Engineer: How does a binder grip a sheet surface where a tryptophan lies among polar and acidic side chains, beside a tail carrying histidine, arginine and leucine? That is the problem posed by this Fis family transcriptional regulator from Gammaproteobacteria.

The target sequence: MRKTDKKRERDIIRALTELCEAAKLDHPGFIWLTHEVNYQRFPQSLQVTLVFAESVNDAQMAEQFRALLSDVQAALQPVIGISLPAAQIAACREHRLH

The starting minibinder, 94 residues long: SEAEVEALYRRRSRGRRRLPPRVRRRLRRAAREGDPELARRVSRRAYRRVAPESLRGVSAKLEPDGLRYGLLLPLGGEPYFFSFDLPASDAAQR

This is the structural model for those sequences.
Amino acid sequence: MRKTDKKRERDIIRALTELCEAAKLDHPGFIWLTHEVNYQRFPQSLQVTLVFAESVNDAQMAEQFRALLSDVQAALQPVIGISLPAAQIAACREHRLH
Amino acid sequence: SEAEVEALYRRRSRGRRRLPPRVRRRLRRAAREGDPELARRVSRRAYRRVAPESLRGVSAKLEPDGLRYGLLLPLGGEPYFFSFDLPASDAAQR
């Protein structure tokens, strides 16, 4: 990983962590956020997934996802230089395996 | 059903349910020290070896009684997030 990629990763993590903490306060069904990126294909490979509690129904998840979509884009824009396309942002439910 | 979800996970994780003991010790240490970013990095490295072709993301967060961590695996084109609890004390698991 290049030195510039290490800085990008740190900046992405900081931005998404701050967003995630704010989102937990505003959206009770939202649990956490994860991302994946291949820096050889940046930023087109950057994927962000919002994770919701198993108890959240489809309508609640869709509503909260819609509300958070622009927040994700706003948090990342100063870091990646573009507005992350909605196609690179997904939502899913947590499956807890004890 | 829970059994179907577990079976999907096992197919994508090469049958592994638990991380190696040394990795789990590192995760417990991260939980005790209150360092969720260390827990996330350790989990990512470990899960990359378990599900290298499928892994889309890894997350970890502190819980009052330990750590919860998870991984994102696409199954049939749909994202599935599987999570696990790791208690701070391992005494009940002996």

Analyst: The structures and outcomes here are all computed predictions, not measurements. Binder Phe81 and Ser83 pair backbone to backbone with the target's tail, while Ser59, Lys61, Arg68 and Phe81 surround target Trp32. Each binder mutant is compared with the parent, the best design so far.

Engineer: Binder Ala60 only grazes target Trp32. How does A60L change affinity?

Analyst: It probably lowers it sharply, and no reliable binding arrangement is predicted. So slight a contact doesn't explain that, though leucine may crowd the binder's own fold.

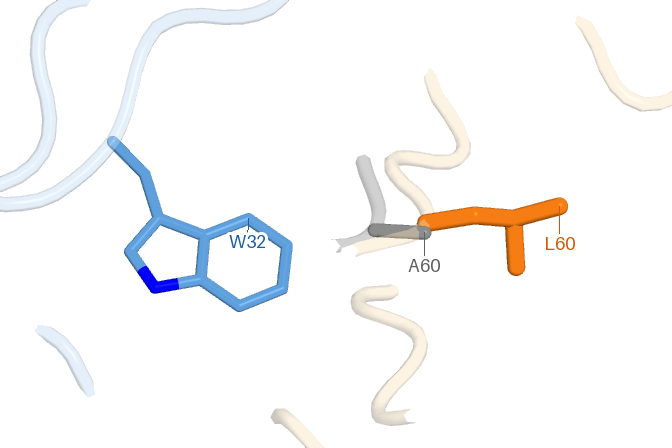
A60L beside target Trp32, with the old side chain gray, the new one orange and the target blue. The close-ups each come from a single predicted structure, whose polar contacts are dashed; a bond that most other predictions lack is treated as absent in the text.

Engineer: Binder Tyr9 touches target Leu97, Glu37 brushes target Ile13 and Thr17, and Lys61 and Phe81 meet target Trp32. How's binding affected by Y9Q/E37L/K61R/F81V?

Analyst: Very negatively in the prediction, which leaves the binder's placement uncertain. Losing two aromatic rings plausibly strips away packing, but no mutation is isolated.

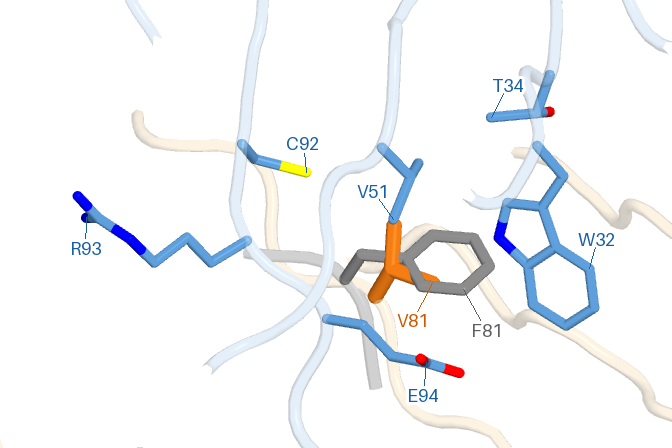
F81V with target Trp32, Val51 and Glu94.

Engineer: Binder Ser59, Lys61 and Arg68 lie against target Trp32, Arg68 also pairs with target Glu94, and Arg17 has no steady contact. Does R17E/S59R/K61R/R68T strengthen the binder's hold?

Analyst: No, predicted binding gets much weaker, with no dependable complex. The lost salt bridge or crowding around the tryptophan could contribute.

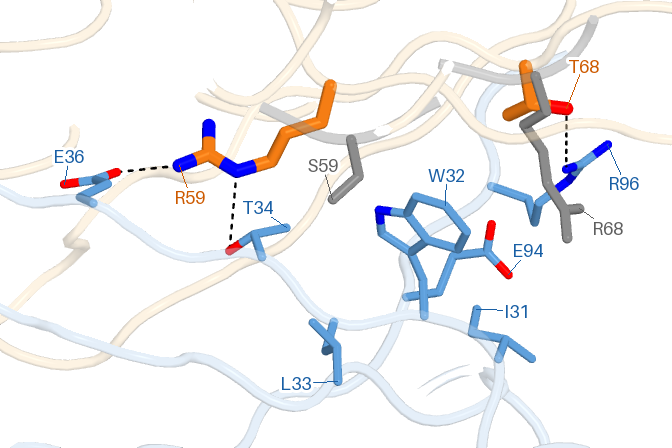
R68T and S59R with target Trp32, Leu33, Glu94 and Arg96.

Engineer: Binder Tyr69 hardly reaches target Trp32. Is Y69V likely to hurt the interaction?

Analyst: No, the modelled interaction stays about the same, and the parent is kept. Valine also skims the tryptophan, suggesting the ring is dispensable. Elsewhere, binder Arg56 gains a salt bridge to target Glu36, while binder Phe84 leaves target Leu97.

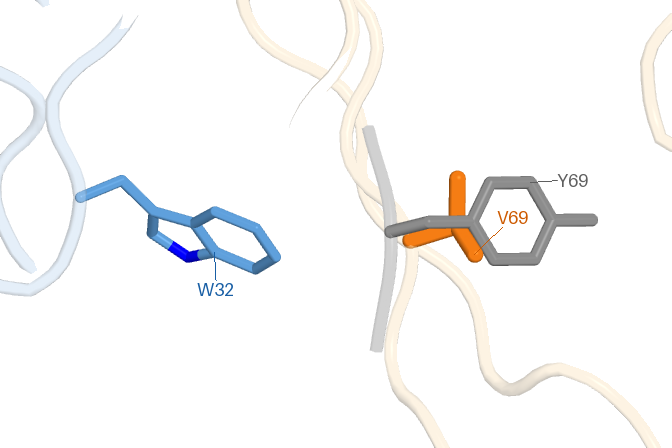
Y69V beside target Trp32.

Engineer: Binder Arg44 pairs with target Glu9 and Glu36, Leu72 covers target Thr34 and Thr49, and Tyr9 and Phe81 supply aromatic packing. Does Y9E/R44L/L72I/F81Y leave affinity intact?

Analyst: No, predicted affinity drops steeply, and no clear pose emerges. Removing salt bridges while making packing residues more polar may be too much together.

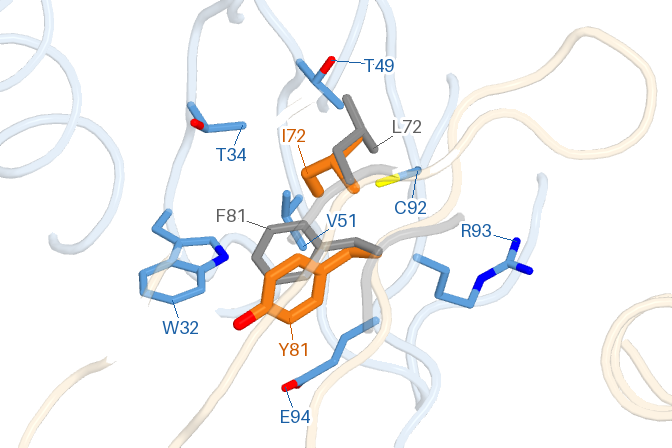
F81Y and L72I with target Trp32, Thr34, Thr49 and Val51.

Engineer: Binder Lys61 rests against target Trp32. How does K61Y alone change affinity?

Analyst: It probably lowers it, and the predicted placement becomes unreliable. Lysine's flexible hydrocarbon stem may fit along the tryptophan where a rigid ring cannot.

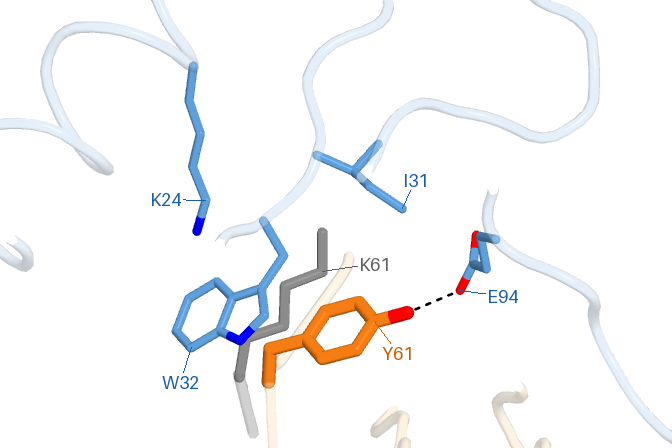
K61Y with target Lys24 and Trp32.

Engineer: Binder Arg40 touches target Ile13, Ser83 hydrogen-bonds to target Glu94, and Glu37 and Arg56 make glancing contacts. How's binding affected by E37L/R40T/R56E/S83V?

Analyst: It is predicted to suffer badly, with no settled complex. Branched valine might crowd the strand pairing, or the new glutamate might repel target Glu36.

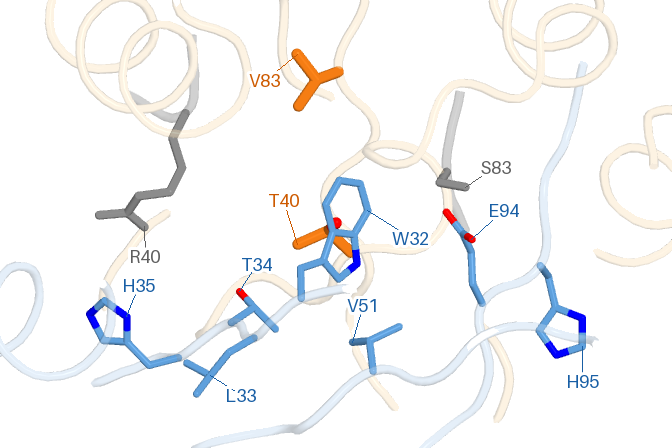
S83V and R40T, laid onto the parent's pose, with target Trp32, Glu94 and His95.

Engineer: Binder Phe84 leans on target Leu97. Does F84Y strengthen the hold?

Analyst: No, modelled binding gets weaker, and the pose is uncertain. Tyrosine adds only a hydroxyl, which may be poorly accommodated in nonpolar surroundings.

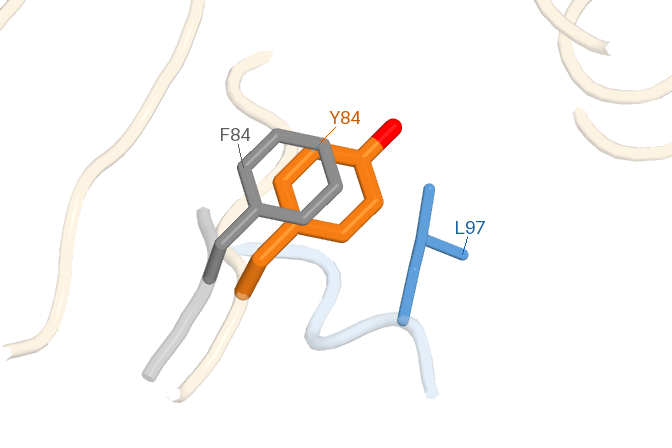
F84Y beside target Leu97.

Engineer: Binder Leu72 lies across target Thr34 and Thr49. Is L72N likely to hurt the interaction?

Analyst: Yes, it is expected to hurt it severely, leaving no trustworthy arrangement. Threonines offer methyl groups as well as hydroxyls, and polar asparagine probably covers them less well than leucine.

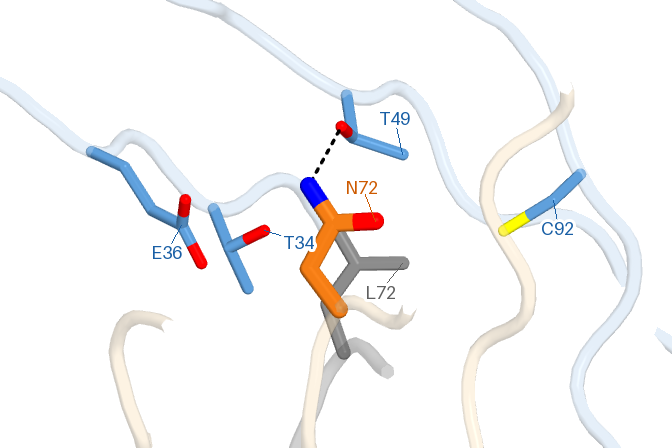
L72N with target Thr34 and Thr49.

Engineer: Binder Arg44 and Arg68 form salt bridges, while Ser59 and Ser83 hydrogen-bond to the target's Leu33 backbone and Glu94, respectively. Does R44L/S59V/R68K/S83K leave affinity intact?

Analyst: No, computed affinity falls a long way, with no convincing pose. Both serines become bulkier, which may obstruct close approach, though the arginine replacements could matter too.

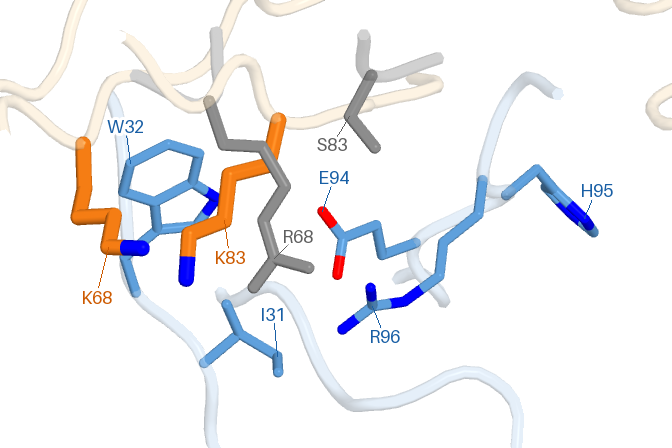
S83K and R68K with target Trp32, Glu94 and Arg96.

Engineer: Binder Arg68 contacts target Trp32 and pairs with target Glu94, but also touches the target's like-charged Arg96. How does R68M change affinity?

Analyst: It probably lowers it greatly, and no reliable complex is predicted. Methionine keeps a long chain without the charge, so the salt bridge seems to outweigh any repulsion.

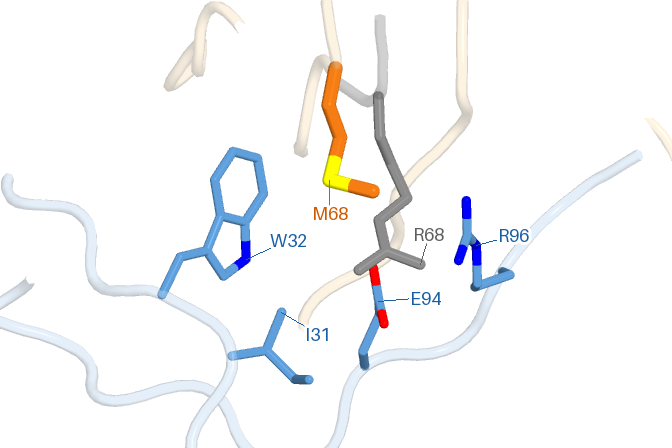
R68M with target Trp32, Glu94 and Arg96.

Engineer: Binder Arg12 and Pro74 have no lasting target contacts, while Ser59 and Ser83 hydrogen-bond to target Leu33 and Glu94. How's binding affected by R12L/S59A/P74R/S83A?

Analyst: Very positively, by prediction, and this mutant becomes the parent. Binder Arg74 forms a salt bridge with target Glu36, while Leu12 makes no steady contact. The alanines give up the serines' side-chain hydrogen bonds, but Ala59 still touches target Trp32, and Ala83 keeps its backbone pairing with target His95 and Leu97. The pose shifts, parting binder Leu72 from target Thr34 and binder Tyr80 from target His95. The new charge pair and smaller side chains may seat the binder better, but their effects can't be separated.

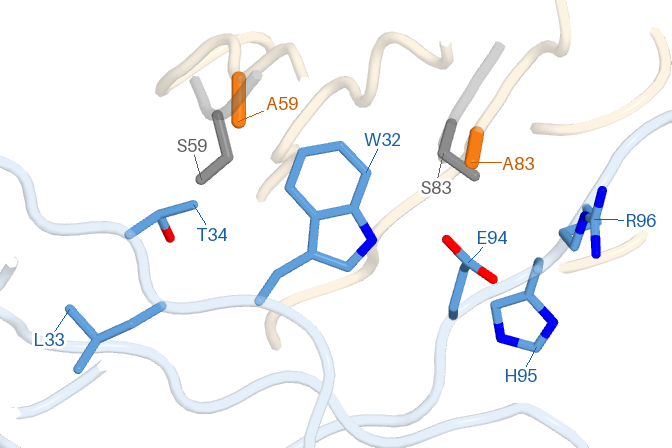
S83A and S59A with target Trp32, Leu33, Glu94 and His95.

Engineer: In this parent, binder Phe84 still meets target Leu97. Does F84I strengthen the hold?

Analyst: Yes, it strengthens predicted binding and is carried forward. Isoleucine keeps that contact, and binder Arg68 stops pressing against target Arg96. A branched, nonpolar side chain may suit both the strand and the neighbouring leucine, which would also fit tyrosine faring worse.

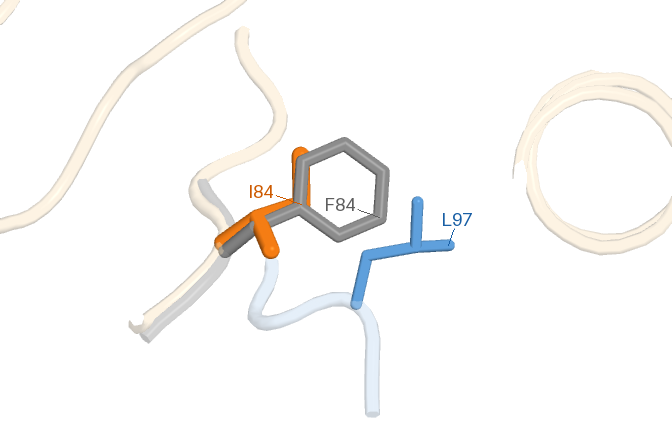
F84I beside target Leu97.

Engineer: Binder Ser13 just brushes target Leu97, while Arg18, Leu73 and Gln93 have no stable target contact. Is S13A/R18N/L73A/Q93L likely to hurt the interaction?

Analyst: Yes, the predicted damage is large, even though Ala13 now sits against target Leu97. The contacts don't explain it; shortening binder Leu73 might loosen the fold.

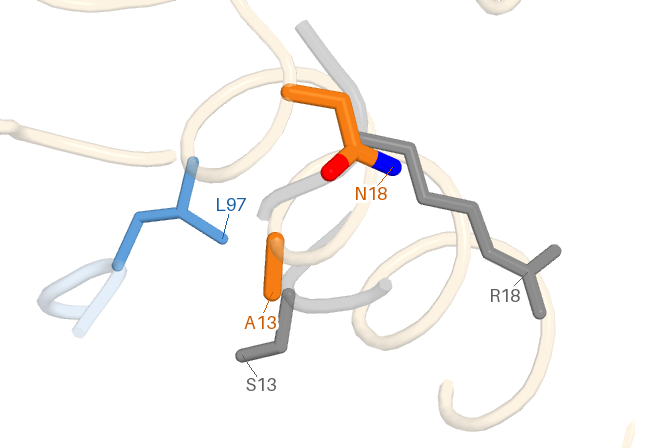
S13A and R18N with target Leu97.

Engineer: Binder Arg74 pairs with target Glu36 and hydrogen-bonds to target Thr49. Does R74F leave affinity intact?

Analyst: No, modelled affinity drops sharply. Phenylalanine only grazes target Gln47 and Thr49, and binder Pro79 loses target Thr49, though binder Phe82 gains target Leu97. This polar patch apparently rewards arginine's charge and hydrogen bonding, which a phenyl ring cannot supply.

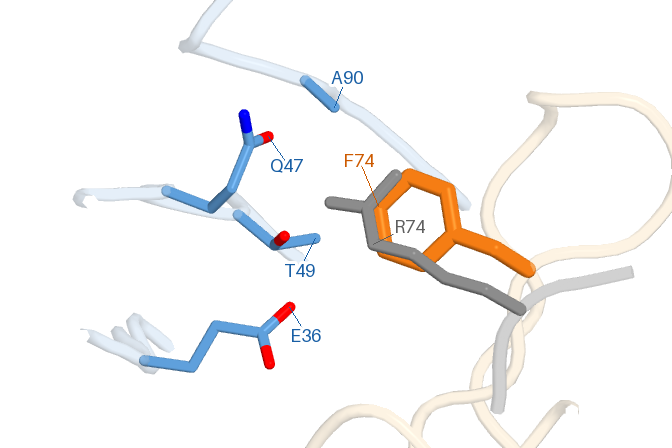
R74F with target Glu36, Gln47 and Thr49.

Engineer: Binder Phe82 lies against target His95. How does F82T change affinity?

Analyst: It is expected to lower it greatly. Threonine hydrogen-bonds to the target's His95 backbone and touches its Leu97, while binder Pro79 loses target Thr49. The new contacts probably cannot replace the ring's broad packing surface.

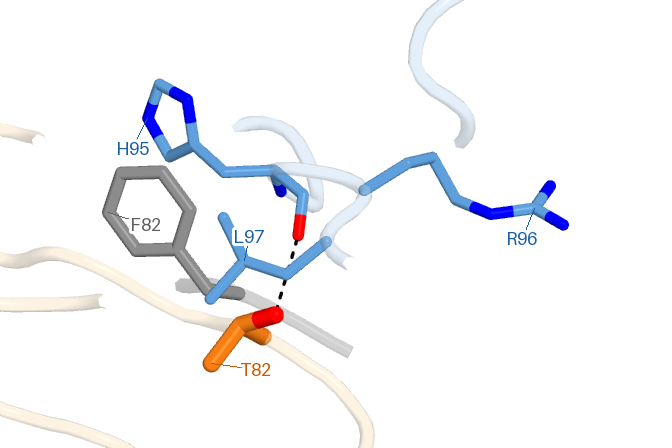
F82T with target His95, Arg96 and Leu97.

Engineer: Binder Lys61 and Arg68 flank target Trp32, each near a like charge, Tyr80 skims target Cys92, and Phe82 meets target His95. How's binding affected by K61Y/R68Y/Y80F/F82T?

Analyst: Very negatively in the prediction, with no well-defined complex. K61Y and F82T each fare poorly alone, and losing the salt bridge to target Glu94 probably adds to the cost.

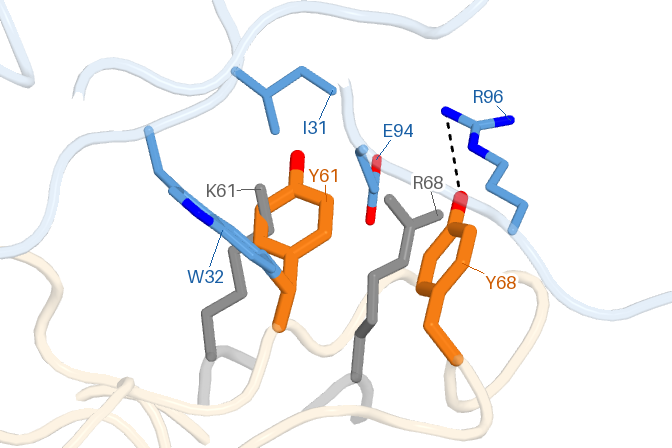
K61Y and R68Y with target Trp32, Glu94 and Arg96.

Engineer: Which design ranks highest overall?

Analyst: The one carrying R12L/S59A/P74R/S83A/F84I. It is predicted to bind far better than the start, with a confidently modelled interface.

Its sequence: SEAEVEALYRRLSRGRRRLPPRVRRRLRRAAREGDPELARRVSRRAYRRVAPESLRGVAAKLEPDGLRYGLLLRLGGEPYFFAIDLPASDAAQR

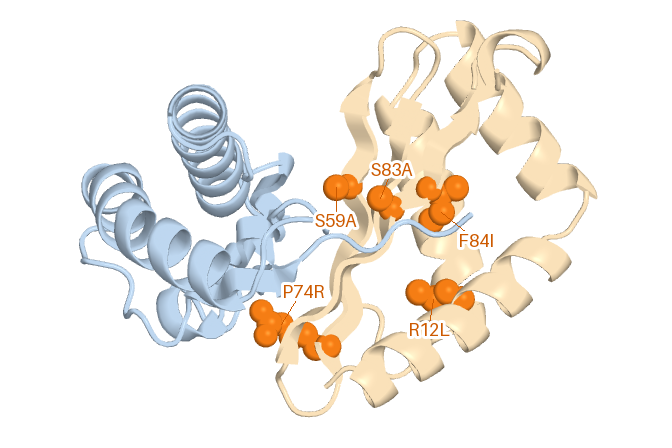
The whole final complex, with the target pale blue, the binder pale orange and side chains that differ from the start as orange spheres.

Engineer: What does this target want from a binder?

Analyst: The predictions favor a strand that pairs with target His95 and Leu97 through binder Phe81 and Ala83, supported by aromatic Phe82 and nonpolar Ile84. Binder Val5, Tyr9, Leu12 and Arg16 also cover that tail, though none is tested alone. Around target Trp32, the best design places small Ala59, the Phe81 ring and the long chains of Lys61 and Arg68.

They also favor binder arginines at 68 and 74, facing target Glu94 and Glu36, and hydrophobic Leu72 over target Thr49. Binder Asp85 adds a salt bridge to target Arg96. The changes they disfavor in the binder are neutralizing either of those arginines, enlarging Ala60, putting tyrosine at 61, and adding polar groups at 72, 82 or 84.